# Designing a nanobody against Algoriphagus YoeB

The target is the putative mRNA interferase YoeB from Algoriphagus.

Target sequence: MIFELFFTEKALKGIDRIKKSGNRKLLVKLEKLLDELEEHPYSGTGKPELLKNNYAGLWSRRLNLEHRLIYSIDAQKVTVTLISANGHYTESSR

Starting nanobody, numbered sequentially along the chain: QVQLVESGGGLVQVGGSLRLSCVVSGSTISTYTMGWYRQAPGKRREMVADIWFGGIIDYAGSVKGRFTISRDNAKKTSYLQMNNVKPEDTGVYYCRLTRLLEYWGQGTQVTVSS

Predicted starting complex, target first:
Amino acid sequence: MIFELFFTEKALKGIDRIKKSGNRKLLVKLEKLLDELEEHPYSGTGKPELLKNNYAGLWSRRLNLEHRLIYSIDAQKVTVTLISANGHYTESSR
Amino acid sequence: QVQLVESGGGLVQVGGSLRLSCVVSGSTISTYTMGWYRQAPGKRREMVADIWFGGIIDYAGSVKGRFTISRDNAKKTSYLQMNNVKPEDTGVYYCRLTRLLEYWGQGTQVTVSS
């Protein structure tokens, strides 16, 4: 089953910052995570995790020690919505 | 590993038709831009057609109205339908896949003869 990906404006801005950073390793990891979200959004690399104290349905995956990909999964519509891709988590806490 | 394999190239007479295919392995394609580029001997590689993941299509002016790009996300394939070909369409045609990174195929030769 292939999930359809959607990107919020915040997610697009975060992805653009990563592209402009020139960090090729980070781009390779992000590419892989996007493919995994389409093919198996609940499992895979980056330690998929359901976030606490957020609205229900928000998930996290680690791009590296500093960057997280935040997304929601709608199993009925077979969609994944990318919420953010940001380095604000650089302090090693979630 | 992402790989792109073009096929369908060959010899075609002026005014004829040819359909190129590009099959992608190692990734999905639904959120990628796919394109076809070509290079004639001694010239720079030039864009022929792009199809964006949202469905927006862009063509080089020299092929508009004659070539049609399409994609099949389920088969991970892009197509370039070449109609009413001209001698200036001769060259190596490359498939391009891009989202965050850029991937290229090895190319397929198209030779237009009278």

Structures and outcomes here are computed rather than measured, with each mutation's effect inferred from how a structure prediction model scores the interface.

1. Q: What does Leu101Asn, in the nanobody's CDR3, do to the starting design?
A: The candidate is predicted to bind far worse. Leu101 rests against the target's helical residues Leu27 and Val28, while its backbone hydrogen-bonds to the target's Glu31. With asparagine, the model cannot place the nanobody reliably. A polar amide is probably a poor partner for that hydrophobic patch.

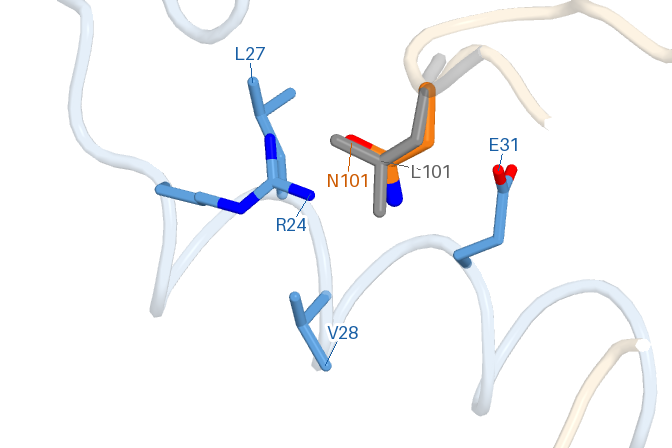
Leu101Asn, overlaid on the earlier design's pose near target Leu27, Val28 and Glu31, with the old side chain gray, the new one orange and target residues blue. In every panel, a dashed line is a polar contact in that particular model; the description keeps to bonds found in a majority of the models.

2. Q: How does Ser27Arg in CDR1 fare together with Leu101Ile?
A: The pair is expected to reduce affinity. The nanobody's Ser27 only grazes the target's Asp35, and isoleucine keeps position 101 hydrophobic while branching closer to the backbone. No trustworthy pose emerges, so the new contacts are unknown, and neither mutation can be singled out.

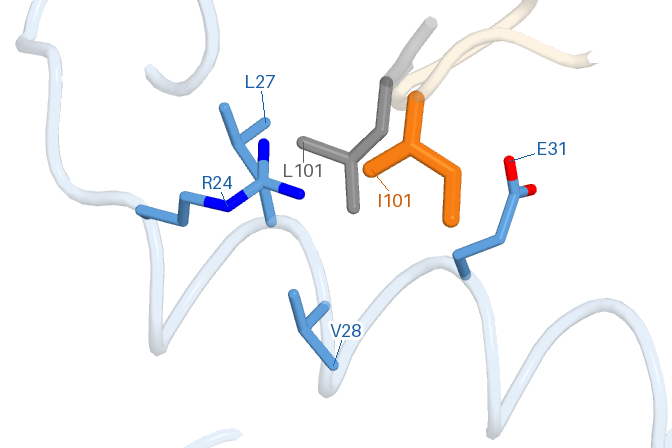
Leu101Ile beside target Arg24, Leu27, Val28 and Glu31.

3. Q: What happens with Thr31Ser and Tyr32Lys, neighbors in CDR1?
A: This candidate is predicted to bind better and becomes the running best, carrying both mutations forward. Thr31 leans on Leu5 in a target strand, whereas Ser31 hydrogen-bonds to the target's Glu38. Tyr32 packs against the target's Glu31 and hydrogen-bonds to Asp35; Lys32 makes a salt bridge with Asp35 instead. In CDR3, Leu101 gains packing against Glu31, while Tyr103 loses its hydrogen bond to it. Both new side chains plausibly suit an acidic surface, but this candidate cannot separate their effects.

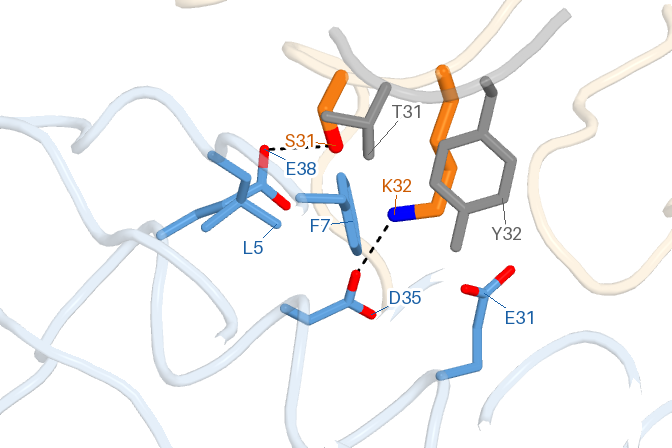
Thr31Ser and Tyr32Lys with target Leu5, Glu31, Asp35 and Glu38.

4. Q: And Ser30Thr in CDR1 combined with Arg99Trp in CDR3?
A: By the score, the result is far inferior to the running best. Ser30 hydrogen-bonds to the target's Glu38, while Thr30 merely brushes Ile2 and Glu38. Arg99 forms salt bridges with the target's Glu31, Asp35 and Glu38, hydrogen-bonds to the Glu31 backbone and packs against Glu31 and Leu34. Tryptophan offers only packing, against Phe7 and Leu34, though the nanobody's Tyr103 regains its hydrogen bond. Lost charge pairing is a likely cause, but the two mutations are not separated.

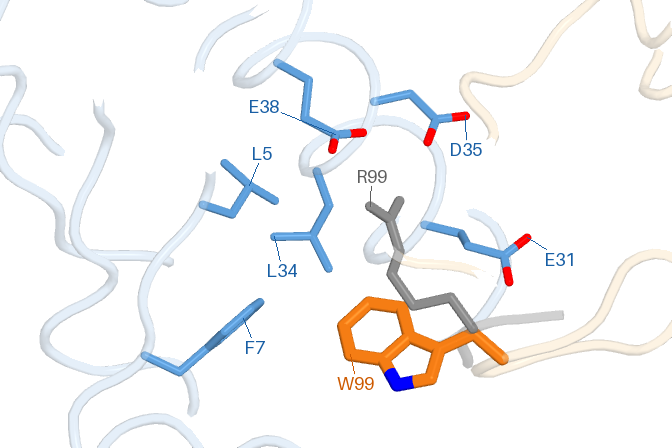
Arg99Trp among target Phe7, Glu31, Leu34, Asp35 and Glu38.

5. Q: Does Tyr103Leu, at the end of CDR3, make a difference?
A: Predicted binding is about the same, and the running best keeps tyrosine. In this design Tyr103 hardly reaches the target's Glu31, and leucine makes no lasting contact with the target. There seems to be little to lose here.

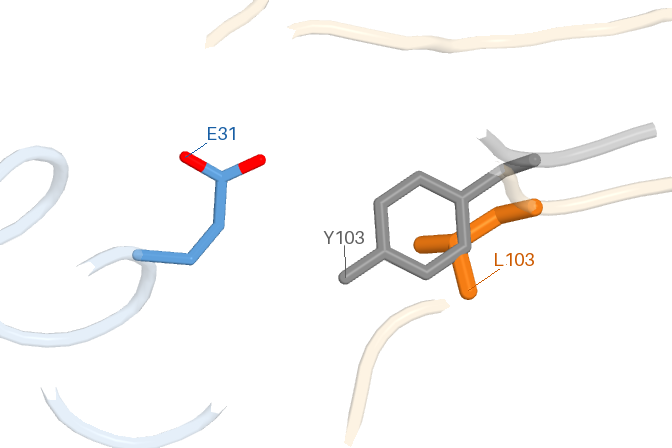
Tyr103Leu near target Glu31.

6. Q: What about Leu100His in CDR3?
A: It is expected to reduce affinity. Leu100 nestles against the target's Lys19, Leu27, Leu30 and Glu31, with a backbone hydrogen bond to Glu31. Histidine packs only against Ile15 and Glu31. That hydrogen bond disappears, as do the one from Arg99 to the Glu31 backbone and the one from Leu101's backbone to Glu31. A polar ring may fit this largely hydrophobic spot poorly enough to unsettle its neighbors.

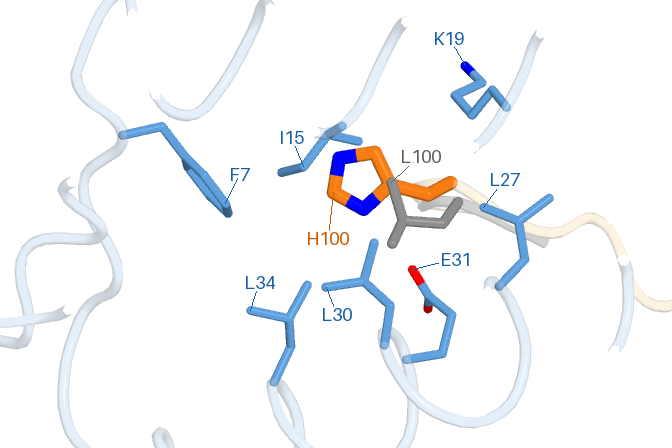
Leu100His with target Ile15, Lys19, Leu27, Leu30 and Glu31.

7. Q: How does Ser30Tyr in CDR1 compare with the running best?
A: It is superior by the score, so Tyr30 joins Ser31 and Lys32 in a new running best. Serine's hydrogen bond to the target's Glu38 gives way to packing against Glu38 and against Ile2, in a target loop. The nanobody's framework residue Lys76 also loses a salt bridge with the target's Glu39. The broad ring apparently covers enough surface to outweigh those polar losses.

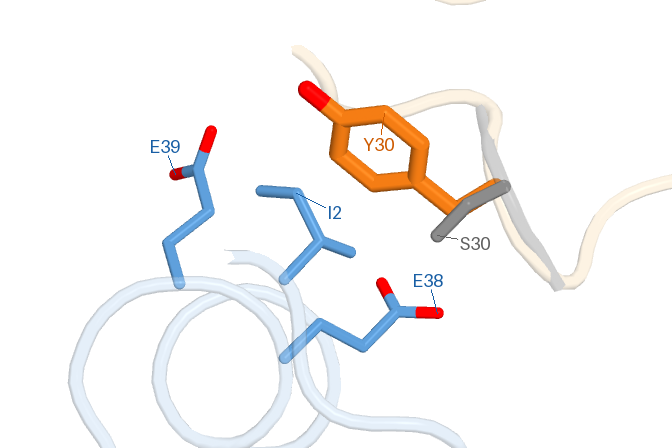
Ser30Tyr beside target Ile2, Glu38 and Glu39.

8. Q: What comes of putting two aromatics into CDR3, Leu100Phe and Leu101Trp?
A: The prediction is much worse binding. Phe100 keeps leucine's contacts with the target's Leu30, Glu31 and Leu34, but trades Leu27 for Ile15. Trp101 stays on Leu27 and Val28 and reaches Arg24, losing both its packing and its backbone hydrogen bond with Glu31. In CDR1, Tyr30 comes off Glu38. The added bulk may shift the nanobody, though either ring could be responsible.

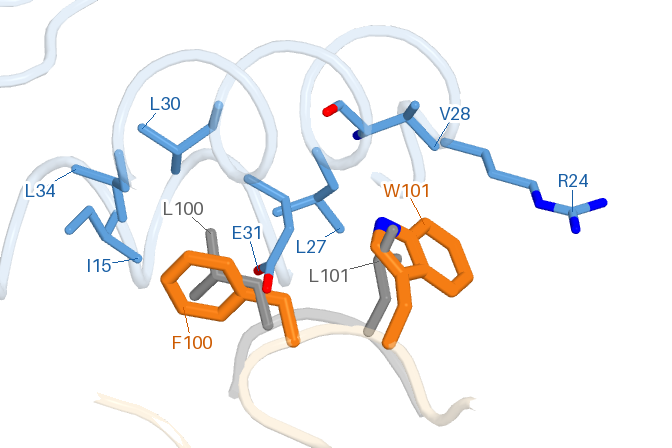
Leu100Phe and Leu101Trp with target Ile15, Arg24, Leu27, Val28, Leu30, Glu31 and Leu34.

9. Q: What is the effect of Arg99Lys, which keeps the positive charge?
A: A large drop in affinity is expected. Arginine's salt bridges to the target's Glu31, Asp35 and Glu38 belong to a well-defined pose, and with lysine the model settles on none. Charge alone seems insufficient. Arginine's flat guanidinium group can donate hydrogen bonds across a wider span than lysine's amine, which may let it tie these acids together.

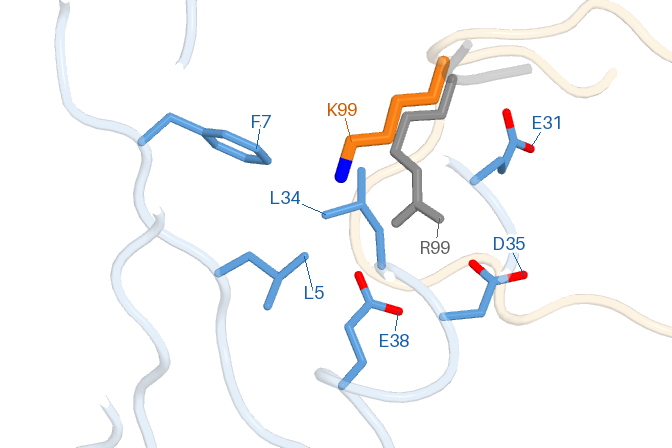
Arg99Lys facing target Glu31, Leu34, Asp35 and Glu38.

10. Q: Where does Tyr30Arg in CDR1 leave things?
A: The candidate is inferior by the score. Arg30 still touches the target's Ile2, but lies against Glu4 instead of Glu38 and forms no salt bridge. The nanobody's Thr28 loses its packing on Asp35, and Leu100 exchanges Leu34 for Lys19. Even with acids nearby, a ring seems to serve this position better than a flexible cation.

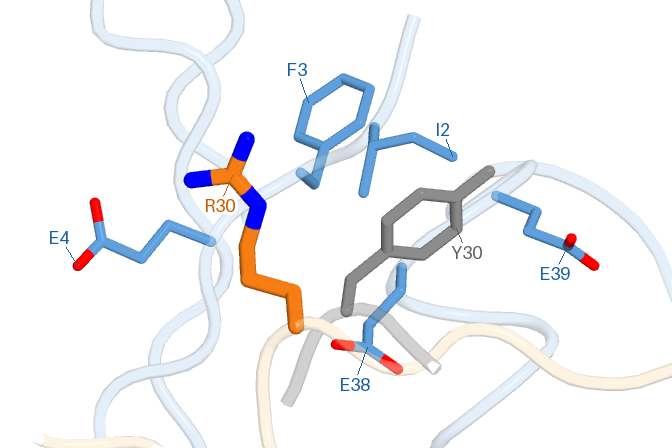
Tyr30Arg near target Ile2, Glu4, Glu38 and Glu39.

11. Q: How does an acid in CDR3, Leu101Glu, perform?
A: It is predicted to bind far worse. Glutamate still lies against the target's Leu27 and Val28, but leucine's packing and backbone hydrogen bond with Glu31 are gone. Placing a charge on a hydrophobic patch is probably costly, and repulsion from Glu31 may add to it.

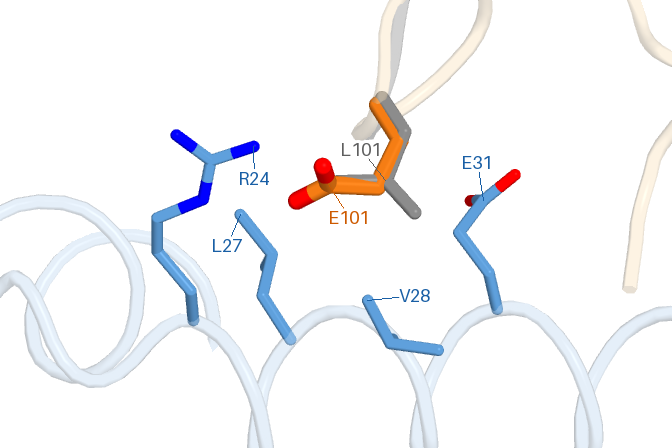
Leu101Glu beside target Leu27, Val28 and Glu31.

12. Q: What does Arg99Met do in CDR3?
A: It is expected to reduce affinity. Like tryptophan, methionine packs against the target's Phe7 and Leu34 and gives up arginine's salt bridges and hydrogen bond. Tyr103 picks up a hydrogen bond to Glu31, while Leu100 loses touch with Leu34. With lysine also falling short, the position appears to need arginine's shape and charge together.

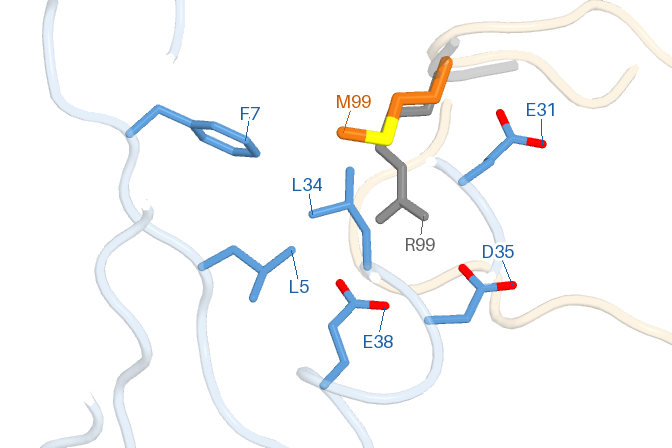
Arg99Met among target Phe7, Glu31, Leu34, Asp35 and Glu38.

13. Q: What if Ser31Thr restores the starting residue at this CDR1 position?
A: Predicted binding gets worse. Threonine keeps serine's side-chain and backbone hydrogen bonds to the target's Glu38 and adds packing against Leu5, while Leu100 loses contact with Leu34. The local contacts do not explain the decline, though the extra methyl might nudge the pose. This single mutation does suggest that Ser31 contributed to candidate 3's gain.

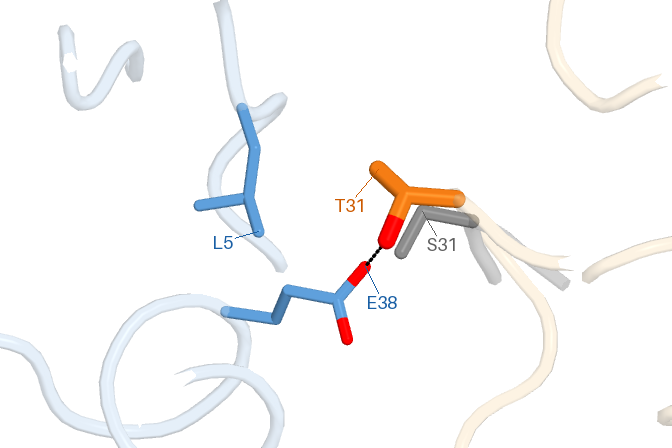
Ser31Thr with target Leu5 and Glu38.

14. Q: How does Thr28Arg in CDR1 turn out?
A: The score puts it below the running best. Thr28 hydrogen-bonds to the target's Asp35 and Glu38 and packs against Asp35 and Glu39. Arginine keeps the packing and forms a salt bridge with Glu39, but loses those hydrogen bonds, and Leu100 slips off Leu27. A short hydroxyl-bearing side chain may be worth more here than an added charge pair.

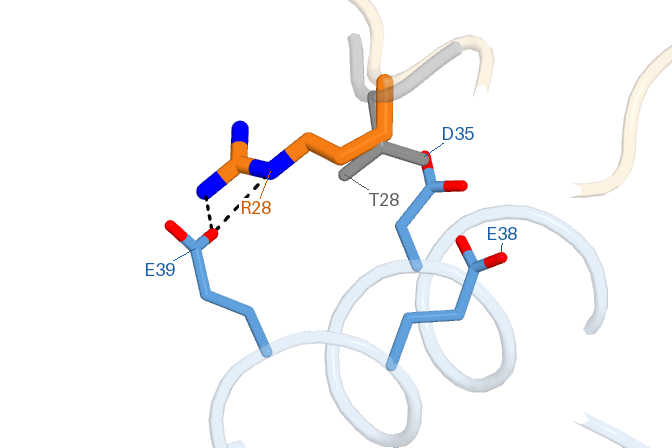
Thr28Arg beside target Asp35, Glu38 and Glu39.

15. Q: What about a positive charge in CDR3, with Leu101Arg?
A: Affinity is expected to fall sharply. Arginine behaves much as glutamate does, staying on the target's Leu27 and Val28 while losing the packing and backbone hydrogen bond with Glu31. Since both charges fare badly, the likelier problem is the loss of a compact hydrophobic side chain, whatever the sign of its replacement.

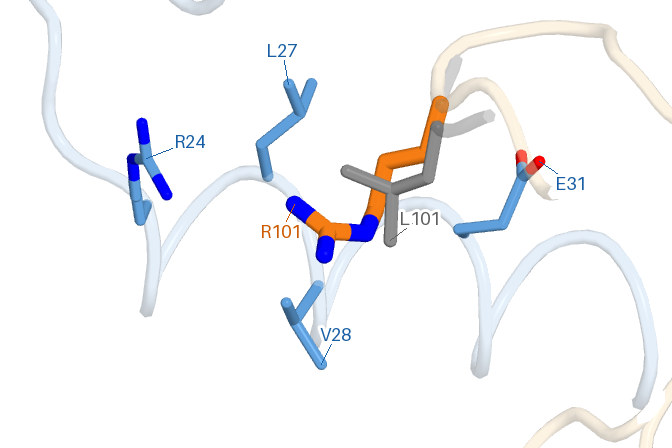
Leu101Arg near target Arg24, Leu27, Val28 and Glu31.

16. Q: What follows when Lys32Tyr brings back the starting residue at this CDR1 position?
A: The reversion is expected to enhance affinity, and it becomes the running best, retaining Tyr30 and Ser31. Both side chains pack against the target's Glu31, but tyrosine hydrogen-bonds to Asp35 where lysine makes a salt bridge. Tyr103 regains its hydrogen bond to Glu31, while Leu100 loses packing on Leu27 and Leu101 on Glu31. The rigid ring may fit more snugly, although the contacts give no clear verdict. In hindsight, candidate 3 probably owes its gain to Ser31.

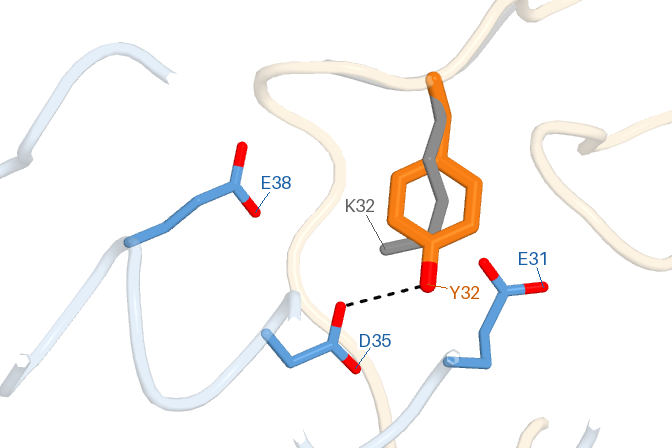
Lys32Tyr with target Glu31, Asp35 and Glu38.

17. Q: How do Thr28Asn in CDR1 and Leu101Tyr in CDR3 work together?
A: They are predicted to bind much worse than the running best. Asn28 keeps threonine's packing, but hydrogen-bonds to the target's Glu38 and Glu39 instead of Asp35 and Glu38. Tyr101 retains Leu27 and the backbone bond to Glu31, leaves Val28, and packs against and hydrogen-bonds to Arg24. Elsewhere, Ser27 gains a hydrogen bond to Asp35 and Leu100 reaches Ile15, while Tyr30 loses its packing on Glu38 and Tyr103 its bond to Glu31. Earlier results make position 101 a suspect, but neither mutation is tested alone.

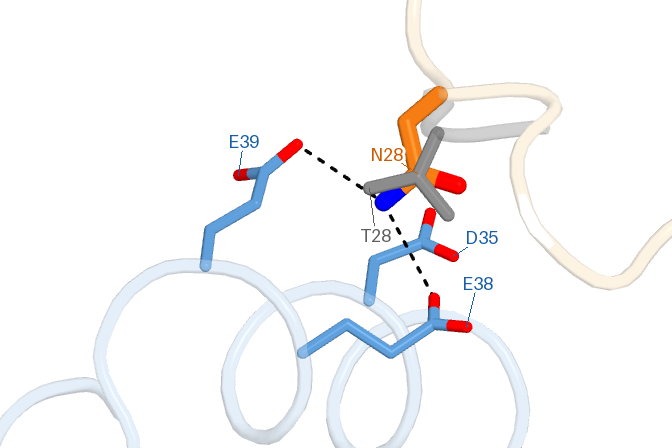
Thr28Asn beside target Asp35, Glu38 and Glu39.

18. Q: What results from Ser31Asn in CDR1 paired with Leu101Asn in CDR3?
A: The candidate is far inferior by the score. Ser31 hydrogen-bonds to the target's Glu38 and Leu101 covers Leu27 and Val28, but the double mutant has no dependable pose to compare. Leu101Asn alone has the same effect on the starting design, so it could account for this result, leaving Ser31Asn's role unknown.

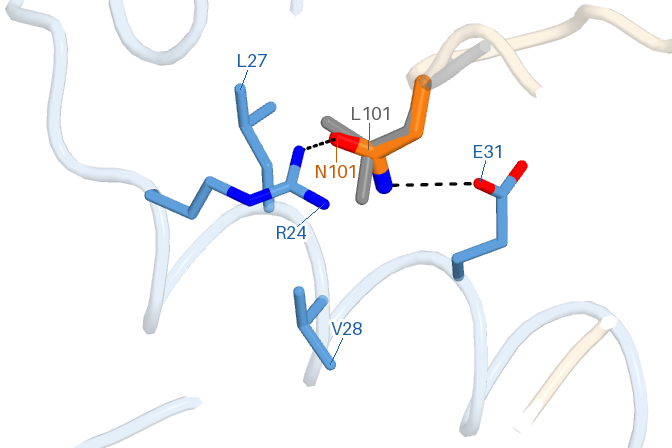
Leu101Asn near target Arg24, Leu27, Val28 and Glu31.

The overall best is candidate 16, which differs from the start only by Ser30Tyr and Thr31Ser. It is predicted to bind far better than the starting nanobody, and its interface is modelled with confidence.

Final sequence: QVQLVESGGGLVQVGGSLRLSCVVSGSTIYSYTMGWYRQAPGKRREMVADIWFGGIIDYAGSVKGRFTISRDNAKKTSYLQMNNVKPEDTGVYYCRLTRLLEYWGQGTQVTVSS

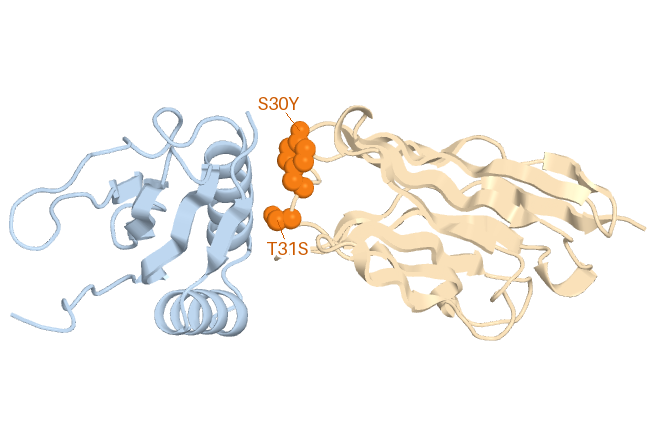
The whole final complex, with the target pale blue, the nanobody pale orange and the side chains that differ from the start as orange spheres.

So what does this target want from a binder? The predictions favor one that matches both parts of its helical surface: the acidic stretch of Glu31, Asp35, Glu38 and Glu39, and the hydrophobic Leu27, Val28, Leu30 and Leu34.

In CDR3, they favor arginine at 99 to span Glu31, Asp35 and Glu38. They also favor leucines at 100 and 101, whose side chains cover the hydrophobic residues while their backbones hydrogen-bond to Glu31. Position 103 looks more forgiving, accepting leucine in the one design where it is changed.

In CDR1, the predictions favor neutral side chains with hydroxyl groups. Thr28 and Ser31 hydrogen-bond to the target's acids, Tyr30 lays its ring against Ile2 and Glu38, and Tyr32 packs on Glu31 while bonding to Asp35.

They argue against replacing Arg99, even with lysine, and against polar or charged residues in place of the CDR3 leucines. Aromatics at 100 and 101 also fare badly, with the caveat that phenylalanine, tryptophan and tyrosine appear there only in double mutants. Nor does an acidic target invite positive charge everywhere: arginine at 28 or 30 and lysine at 32 are each predicted to bind worse than the neutral residues in the final design.